Substitutions in an antibody Fv against a Spirochaeta thermophila lyase

A phenylalanine on a strand, beside a loop rich in acidic residues and prolines, marked the site on the target, the lactoylglutathione lyase-like lyase of Spirochaeta thermophila. All structures and binding outcomes here were computed, with no experimental measurement behind them.

Target sequence: MSIFDTFEIAQVAFIVRDIEKSARAWAALLGVDPPEPVITGPQEEAHTLYRGSPTPARARLAFIPAGQVTVELIEPDEHPSIWREFLDEGGEGLHHLGVYVKDLPQRARRIEALGFPLVQQGDYPGGRYAYMDTRSLLGVMLELLENF

Starting Fv: VH: QVQLQQSDAELVKPGASVKISCKASGYIFTLYYIHWAKQKPEQGLEWIGYIFLKLGLIKYNEKFKGKATLTADKSSSTAYMQLNSLTSEDSAVYFCKRGRDNHWGQGTTLTVSS VL: DIQMTQSPASLSVSVGETVTITCRASENIDDKIAWYQQKQGKSPQLLVYAADILADGVPSRFSGSGSGTQYSLKINSLQSEDFGSYYCQHYYRLPHTFGGGTRLEIK

The two are predicted to dock like this:
Amino acid sequence: MSIFDTFEIAQVAFIVRDIEKSARAWAALLGVDPPEPVITGPQEEAHTLYRGSPTPARARLAFIPAGQVTVELIEPDEHPSIWREFLDEGGEGLHHLGVYVKDLPQRARRIEALGFPLVQQGDYPGGRYAYMDTRSLLGVMLELLENF
Amino acid sequence: QVQLQQSDAELVKPGASVKISCKASGYIFTLYYIHWAKQKPEQGLEWIGYIFLKLGLIKYNEKFKGKATLTADKSSSTAYMQLNSLTSEDSAVYFCKRGRDNHWGQGTTLTVSS
Amino acid sequence: DIQMTQSPASLSVSVGETVTITCRASENIDDKIAWYQQKQGKSPQLLVYAADILADGVPSRFSGSGSGTQYSLKINSLQSEDFGSYYCQHYYRLPHTFGGGTRLEIK
Repeated sequence: MSIFDTFEIAQVAFIVRDIEKSARAWAALLGVDPPEPVITGPQEEAHTLYRGSPTPARARLAFIPAGQVTVELIEPDEHPSIWREFLDEGGEGLHHLGVYVKDLPQRARRIEALGFPLVQQGDYPGGRYAYMDTRSLLGVMLELLENF
Repeated sequence: QVQLQQSDAELVKPGASVKISCKASGYIFTLYYIHWAKQKPEQGLEWIGYIFLKLGLIKYNEKFKGKATLTADKSSSTAYMQLNSLTSEDSAVYFCKRGRDNHWGQGTTLTVSS
Repeated sequence: DIQMTQSPASLSVSVGETVTITCRASENIDDKIAWYQQKQGKSPQLLVYAADILADGVPSRFSGSGSGTQYSLKINSLQSEDFGSYYCQHYYRLPHTFGGGTRLEIK
């Protein structure tokens, strides 16, 4: 059985240092109004696990329509997270491709069985996500997204 | 072009409920906040809350919890604010707006009269 | 809640003068402040956000400044179309509180 029922890239996500500046630049290039950033939930709501450990890490997010995909900009806070790790290791850049799935835990386990660890997971109102470290195979991380 | 069209003015009795609509067009509805604000003629602006559908976020000013309920319909690109248990203190102009940019609804005047 | 103290409450000024409106936040808001203009019977219009970034289409005679807890909106060479009410609003955390407003009247 395939890992994915339907594979469609929904999001292209970048880690940035200054989301207001980056959001204005992306919006100007794409001819849209710059979005107002949103902040992720605190740990007691998001239940964020970074490499298996709870973290208070939060990020500011911006979403910009770009045709068939949404550009996501992510400005991490100072706390440990896969977002902060990326920024500290290599600066701003393309972090992940996001795909929607059903039964996210099962899909994540199947990807882990292929040798690609789940490196962060969390909840948002109405859904959940997981980052799979597929960089050695795909050149980029995958984010699994599931809306309830 | 981005537009936010609000429902018409309402005249209602105390104790009733009203549902104000804000129909969005010209953009991807789920990717932007819709904020709601209240303005009484001599008292300025109060922030009520927002809805952000991409992440399923609905947040309220604590002052308006129980008074206001924010919902939205993705298929019609319409945001709603329901106001319950109306009193004369709820008489105001209510605005929706998209995020921080210059896209405001035209306002909906609510008059609660005994 | 973060309180926004806006001053003055009203002004009467002549065309061509320079006006400064101030907002003081009860705590640091890290430049997360917007300024709005509202004409009688109309919706508010964004002038400035992020303390000093002019919104698209806003004349350059408007400018924002400040940091920490102290912020200002300045209107150079006032025009007749600039009369109306002005509001600051922070967006640092919930709730997004407005200032009390400044009514600007042209002599």

Residues were numbered sequentially along each chain. Initially, heavy-chain F52, K54 and L55 gathered around that phenylalanine, target F63, while heavy-chain R98 and R100 formed salt bridges with target D33 and E20, respectively. Each mutant was made from the working design, the best so far, and compared with it.

With heavy-chain G56Y in place, the Fv was predicted to bind far worse. The glycine had only grazed target P125, and the mutant could not be placed reliably, so the contacts left the loss unexplained.

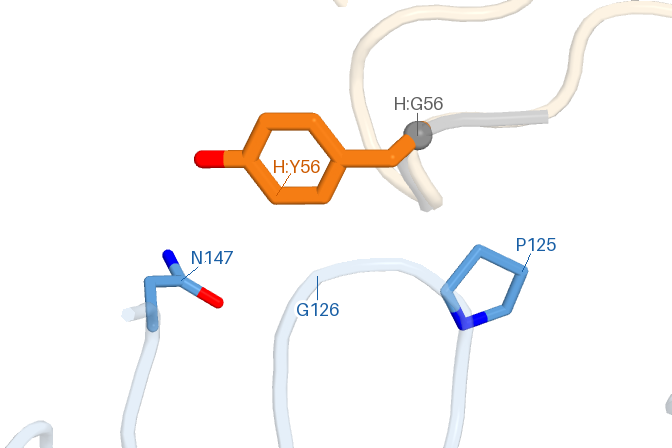
Heavy-chain G56Y is shown with target P125, G126 and N147, the old residue in gray, the new in orange and the target's in blue. Here and below, any dashes link polar atoms that lie close in one sampled model; the description keeps to bonds found in a majority of the models.

The light-chain K32E mutant's predicted affinity sank below that of the working design. The lysine had lain near target R60, so reversing its charge might have relieved repulsion, yet no dependable pose emerged. A positive charge may have suited this largely acidic site better overall.

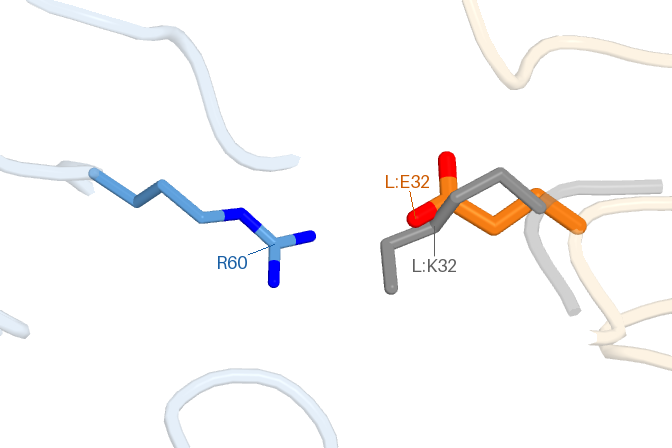
Light-chain K32E is shown with target R60.

Swapped into the working design, heavy-chain L55V severely impaired modelled binding. Leucine had rested against target V38 and F63. The shorter, β-branched valine perhaps could not reach across them, although its position was uncertain.

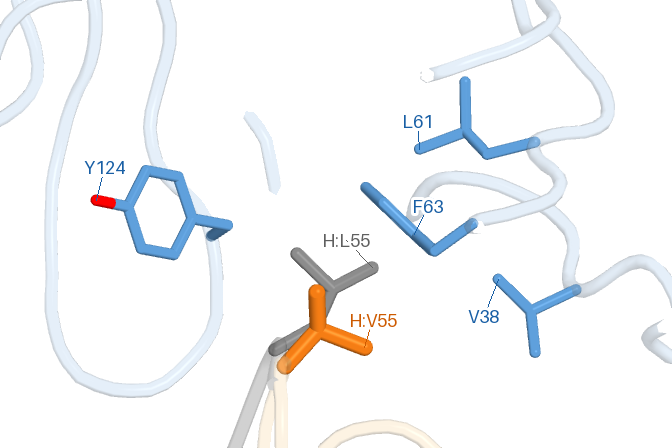
Heavy-chain L55V appears with target V38, L61, F63 and Y124.

With heavy-chain R100Y, the Fv was expected to bind much more weakly. Arginine had paired with target E20 and lain against E36. The mutant had no settled pose, plausibly because neutral tyrosine could not complement those carboxylates.

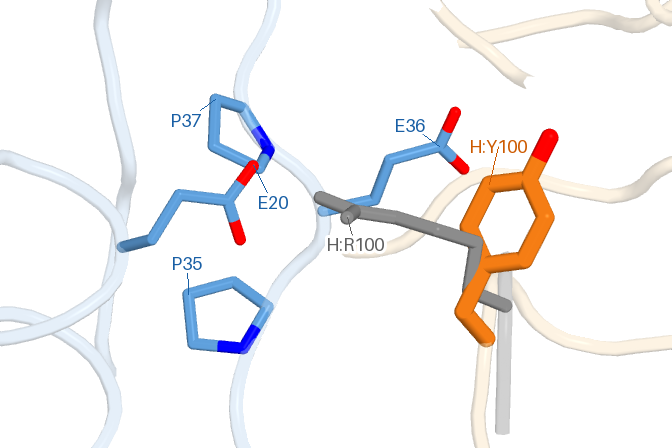
Heavy-chain R100Y appears with target E20, P35, E36 and P37.

Computed affinity fell for the heavy-chain I28G mutant. Isoleucine had leaned on target P65, and glycine offered no side chain to cover that ring. Lost hydrophobic contact was a likely cause, though the new geometry was unresolved.

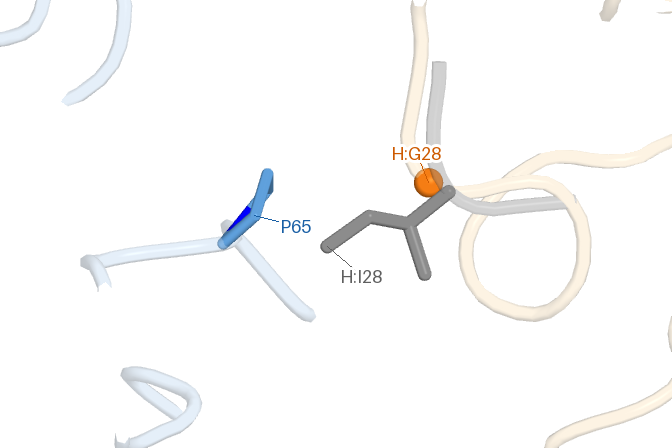
Heavy-chain I28G is shown with target P65.

Introduced into the still unchanged starting design, heavy-chain Y33P boosted predicted binding. Tyrosine had contacted target E36, P37 and V38 and hydrogen-bonded to the P37 backbone, whereas proline touched only E36. Elsewhere, heavy-chain H35 gained packing against target E36, heavy-chain L55 against target L61, and light-chain K32 against target E20. The small, rigid ring may have let its neighbours settle closer. This mutant became the working design.

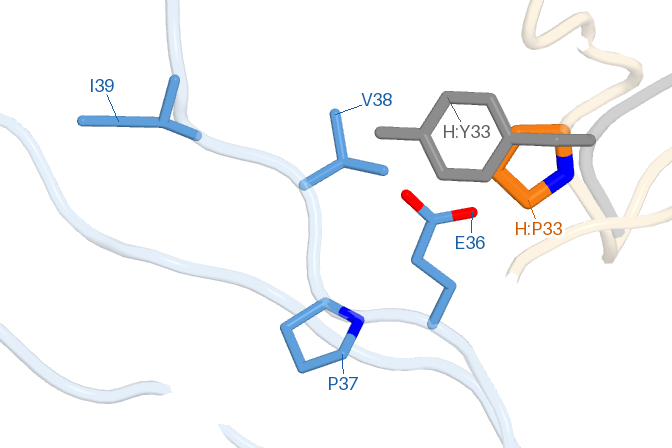
Heavy-chain Y33P appears with target E36, P37, V38 and I39.

With heavy-chain G56F and light-chain Y91S together, the Fv was predicted to bind far worse. The original residues had merely brushed target P125 and E20, respectively. No reliable complex resulted, and this mutant alone could not apportion the loss.

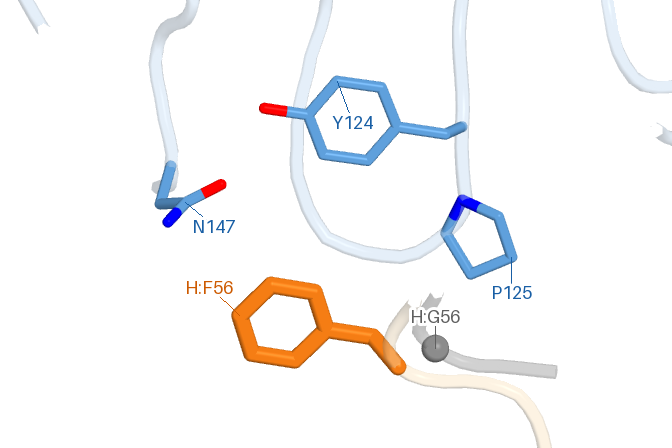
Heavy-chain G56F is shown with target Y124, P125 and N147.

The light-chain H96T mutant's modelled affinity dropped far below that of the working design. Histidine had made only marginal contact with target E36, and threonine's placement was unclear. The histidine may have helped shape the surface facing that glutamate.

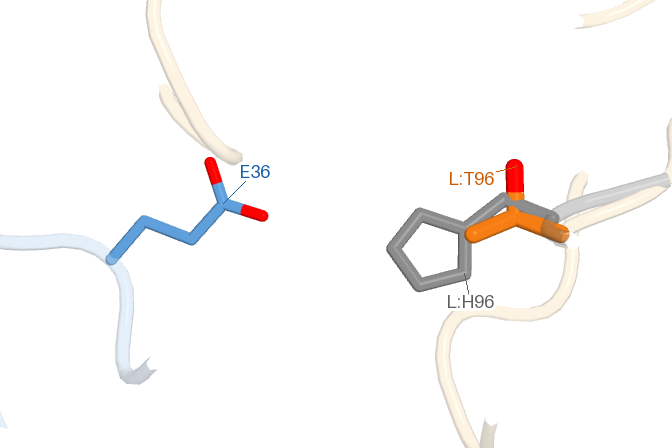
Light-chain H96T, laid onto the earlier design's pose, appears with target E36.

Placed in the working design, light-chain L94A greatly weakened predicted binding. Leucine had had no consistent contact with the target, and the mutant gave no trustworthy pose, so the contacts supplied no explanation.

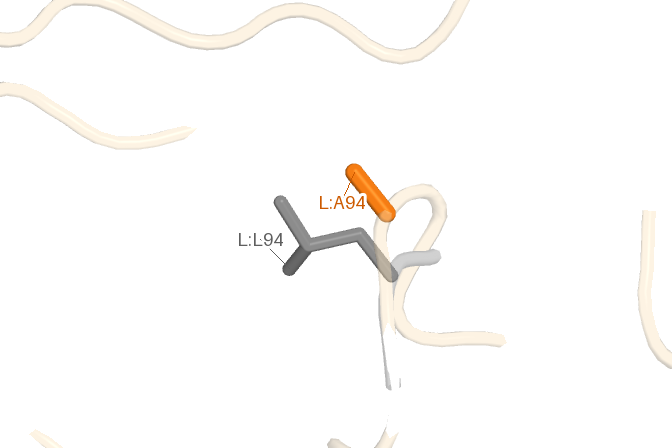
Light-chain L94A is shown with no target residue close enough to draw.

Carrying light-chain A51E, the Fv was expected to bind far less well. Alanine had made no stable target contact, and the mutant's binding mode was undefined. Added negative charge may have been unfavorable near an acidic site, or may have disturbed the Fv itself.

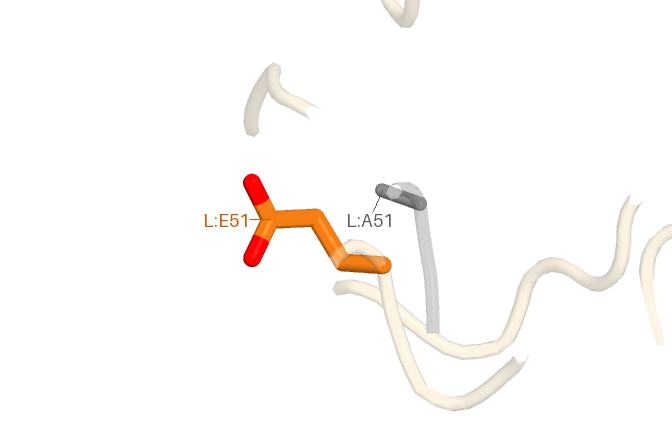
Light-chain A51E appears without any nearby target residue.

Predicted affinity fell steeply with light-chain Y91S alone. Tyrosine had only skimmed target E20, yet serine left no convincing pose, suggesting a structural role for the ring. This substitution was sufficient to account for the earlier loss alongside heavy-chain G56F.

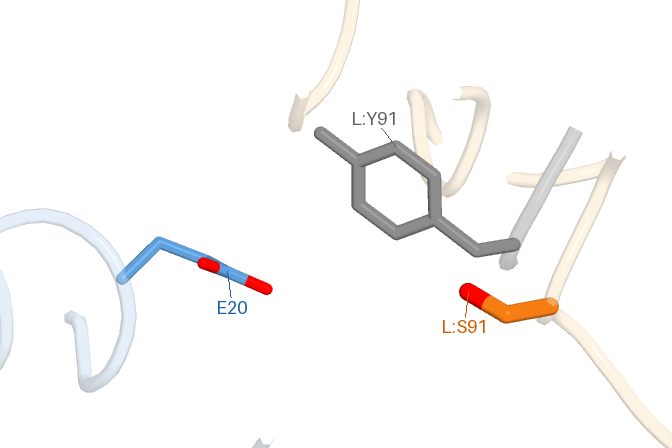
Light-chain Y91S is shown with target E20.

Swapped into the working design, heavy-chain R100H sharply impaired computed binding. Arginine had bridged to target E20 and contacted E36, despite the nearby positive charge of target R60. Histidine, shorter and mostly neutral, gave no reliable pose. As with tyrosine, the missing feature appeared to be a long, positively charged side chain.

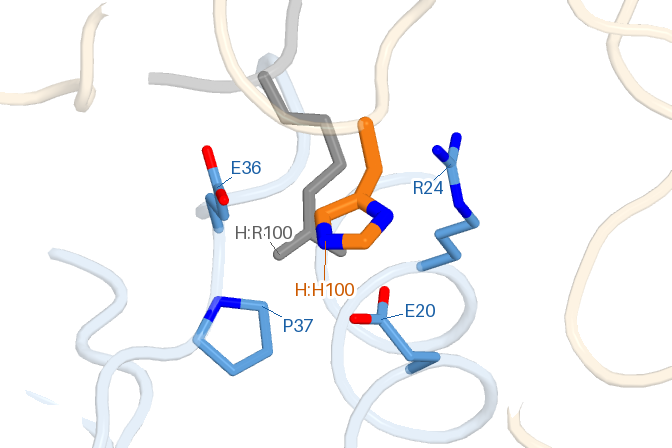
Heavy-chain R100H appears with target E20, R24, E36 and P37.

With heavy-chain L53P and G56F in place, the Fv was predicted to bind far better. Neither residue at position 53 touched the target consistently, and phenylalanine only grazed target P125 and G126, much as glycine had grazed P125. Elsewhere, heavy-chain Y32 gained packing against target D33 and P35, and heavy-chain P33 against target V38. Heavy-chain L55 lost its packing with target V38 and L61, and heavy-chain H103 its hydrogen bond to target D33. A reshaped loop may have reseated the Fv, though neither substitution could be credited alone. Both were carried forward.

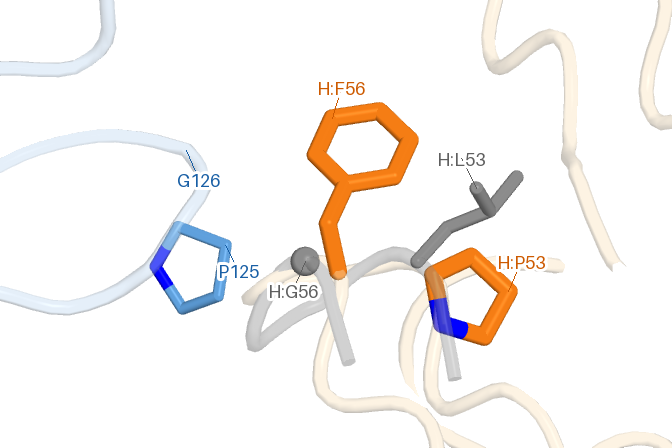
Heavy-chain L53P and G56F appear with target P125 and G126.

For the mutant combining heavy-chain Y50L and F52V, modelled affinity sank far below that of the working design. Both rings had lain against target V38, and heavy-chain F52 also against target F63. The smaller side chains probably covered this hydrophobic patch poorly, but their positions and separate effects were unresolved.

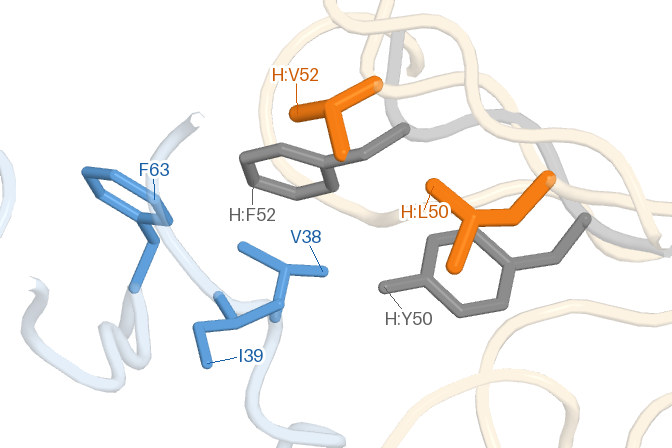
Heavy-chain Y50L and F52V appear with target V38, I39 and F63.

Introduced together, heavy-chain Y32H and P33F greatly reduced predicted binding. Tyrosine had hydrogen-bonded to the target D33 backbone and packed against D33 and P35, while proline had met target E36 and V38. The mutant could not be positioned with confidence, and either substitution might have spoiled the close fit along this loop.

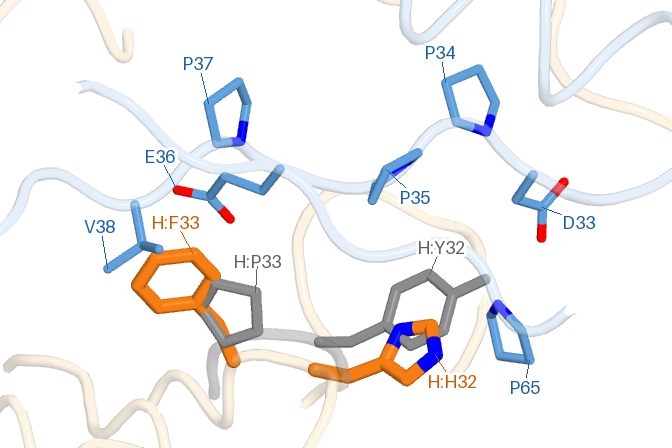
Heavy-chain Y32H and P33F appear with target D33 through V38 and P65.

With heavy-chain F56G and L57S, the Fv was expected to bind about as well as before. Glycine retained the glancing contacts with target P125 and G126, while serine only brushed P125, where leucine had packed. Heavy-chain H103 regained its hydrogen bond to target D33, and heavy-chain Y32 lost its packing there. The phenylalanine thus seemed dispensable, pointing to heavy-chain P53 as the source of the earlier gain, although the serine complicated that inference. The working design was retained.

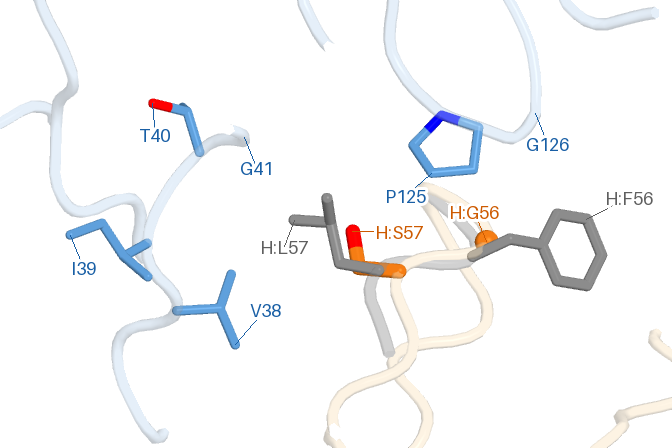
Heavy-chain F56G and L57S appear with target V38 through G41, P125 and G126.

The mutant pairing heavy-chain L57S with light-chain K32Q fell far below the working design in computed affinity. Leucine had rested on target P125 and lysine on target E20, and their replacements yielded no dependable pose. Because serine had been tolerated alongside heavy-chain G56, and light-chain K32E had also been unfavorable, loss of the lysine was the likelier cause, though unproven.

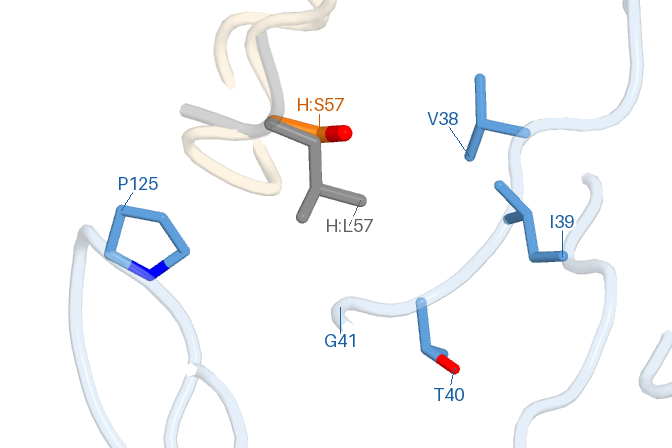
Heavy-chain L57S, laid onto the earlier design's pose, appears with target V38 through G41 and P125.

The best design overall carried heavy-chain Y33P, L53P and G56F. It was predicted to bind far better than the starting Fv, with moderate confidence in the modelled interface.

Final Fv: VH: QVQLQQSDAELVKPGASVKISCKASGYIFTLYPIHWAKQKPEQGLEWIGYIFPKLFLIKYNEKFKGKATLTADKSSSTAYMQLNSLTSEDSAVYFCKRGRDNHWGQGTTLTVSS VL: DIQMTQSPASLSVSVGETVTITCRASENIDDKIAWYQQKQGKSPQLLVYAADILADGVPSRFSGSGSGTQYSLKINSLQSEDFGSYYCQHYYRLPHTFGGGTRLEIK

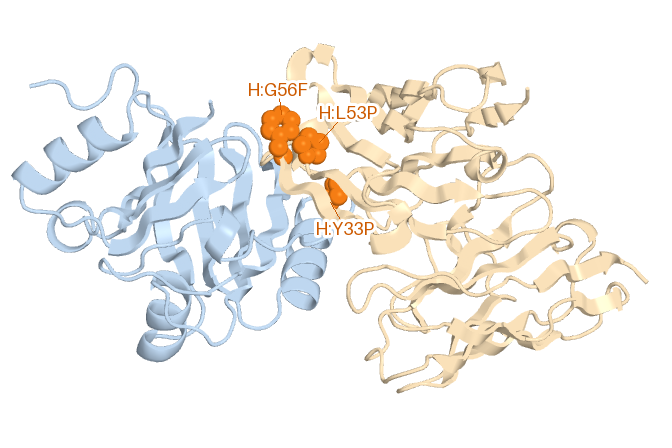
The final complex shows the target in pale blue and the Fv in pale orange, with substituted side chains as orange spheres.

Taken together, the predictions favored hydrophobic cover over target V38, F63 and P65, supplied by aromatic rings at heavy-chain 50 and 52, leucines at heavy-chain 31 and 55, and isoleucine at heavy-chain 28. The acidic side favored positive charges and hydrogen-bond donors: heavy-chain R100 for target E20 and E36, light-chain K32 beside target E20, and heavy-chain Y32 for the target D33 backbone. Heavy-chain H35, R98 and K54 made polar contacts with target E36, D33 and the Q11 and Y100 pair, respectively, but like heavy-chain L31 were never varied. Proline was favored at heavy-chain 33 and probably 53, whereas bulk at heavy-chain 56 and 57 seemed optional. The predictions argued against shrinking the central hydrophobic residues, removing the positive charges near target E20, or assuming that light-chain A51, Y91, L94 and H96 were free to change because they made little or no contact.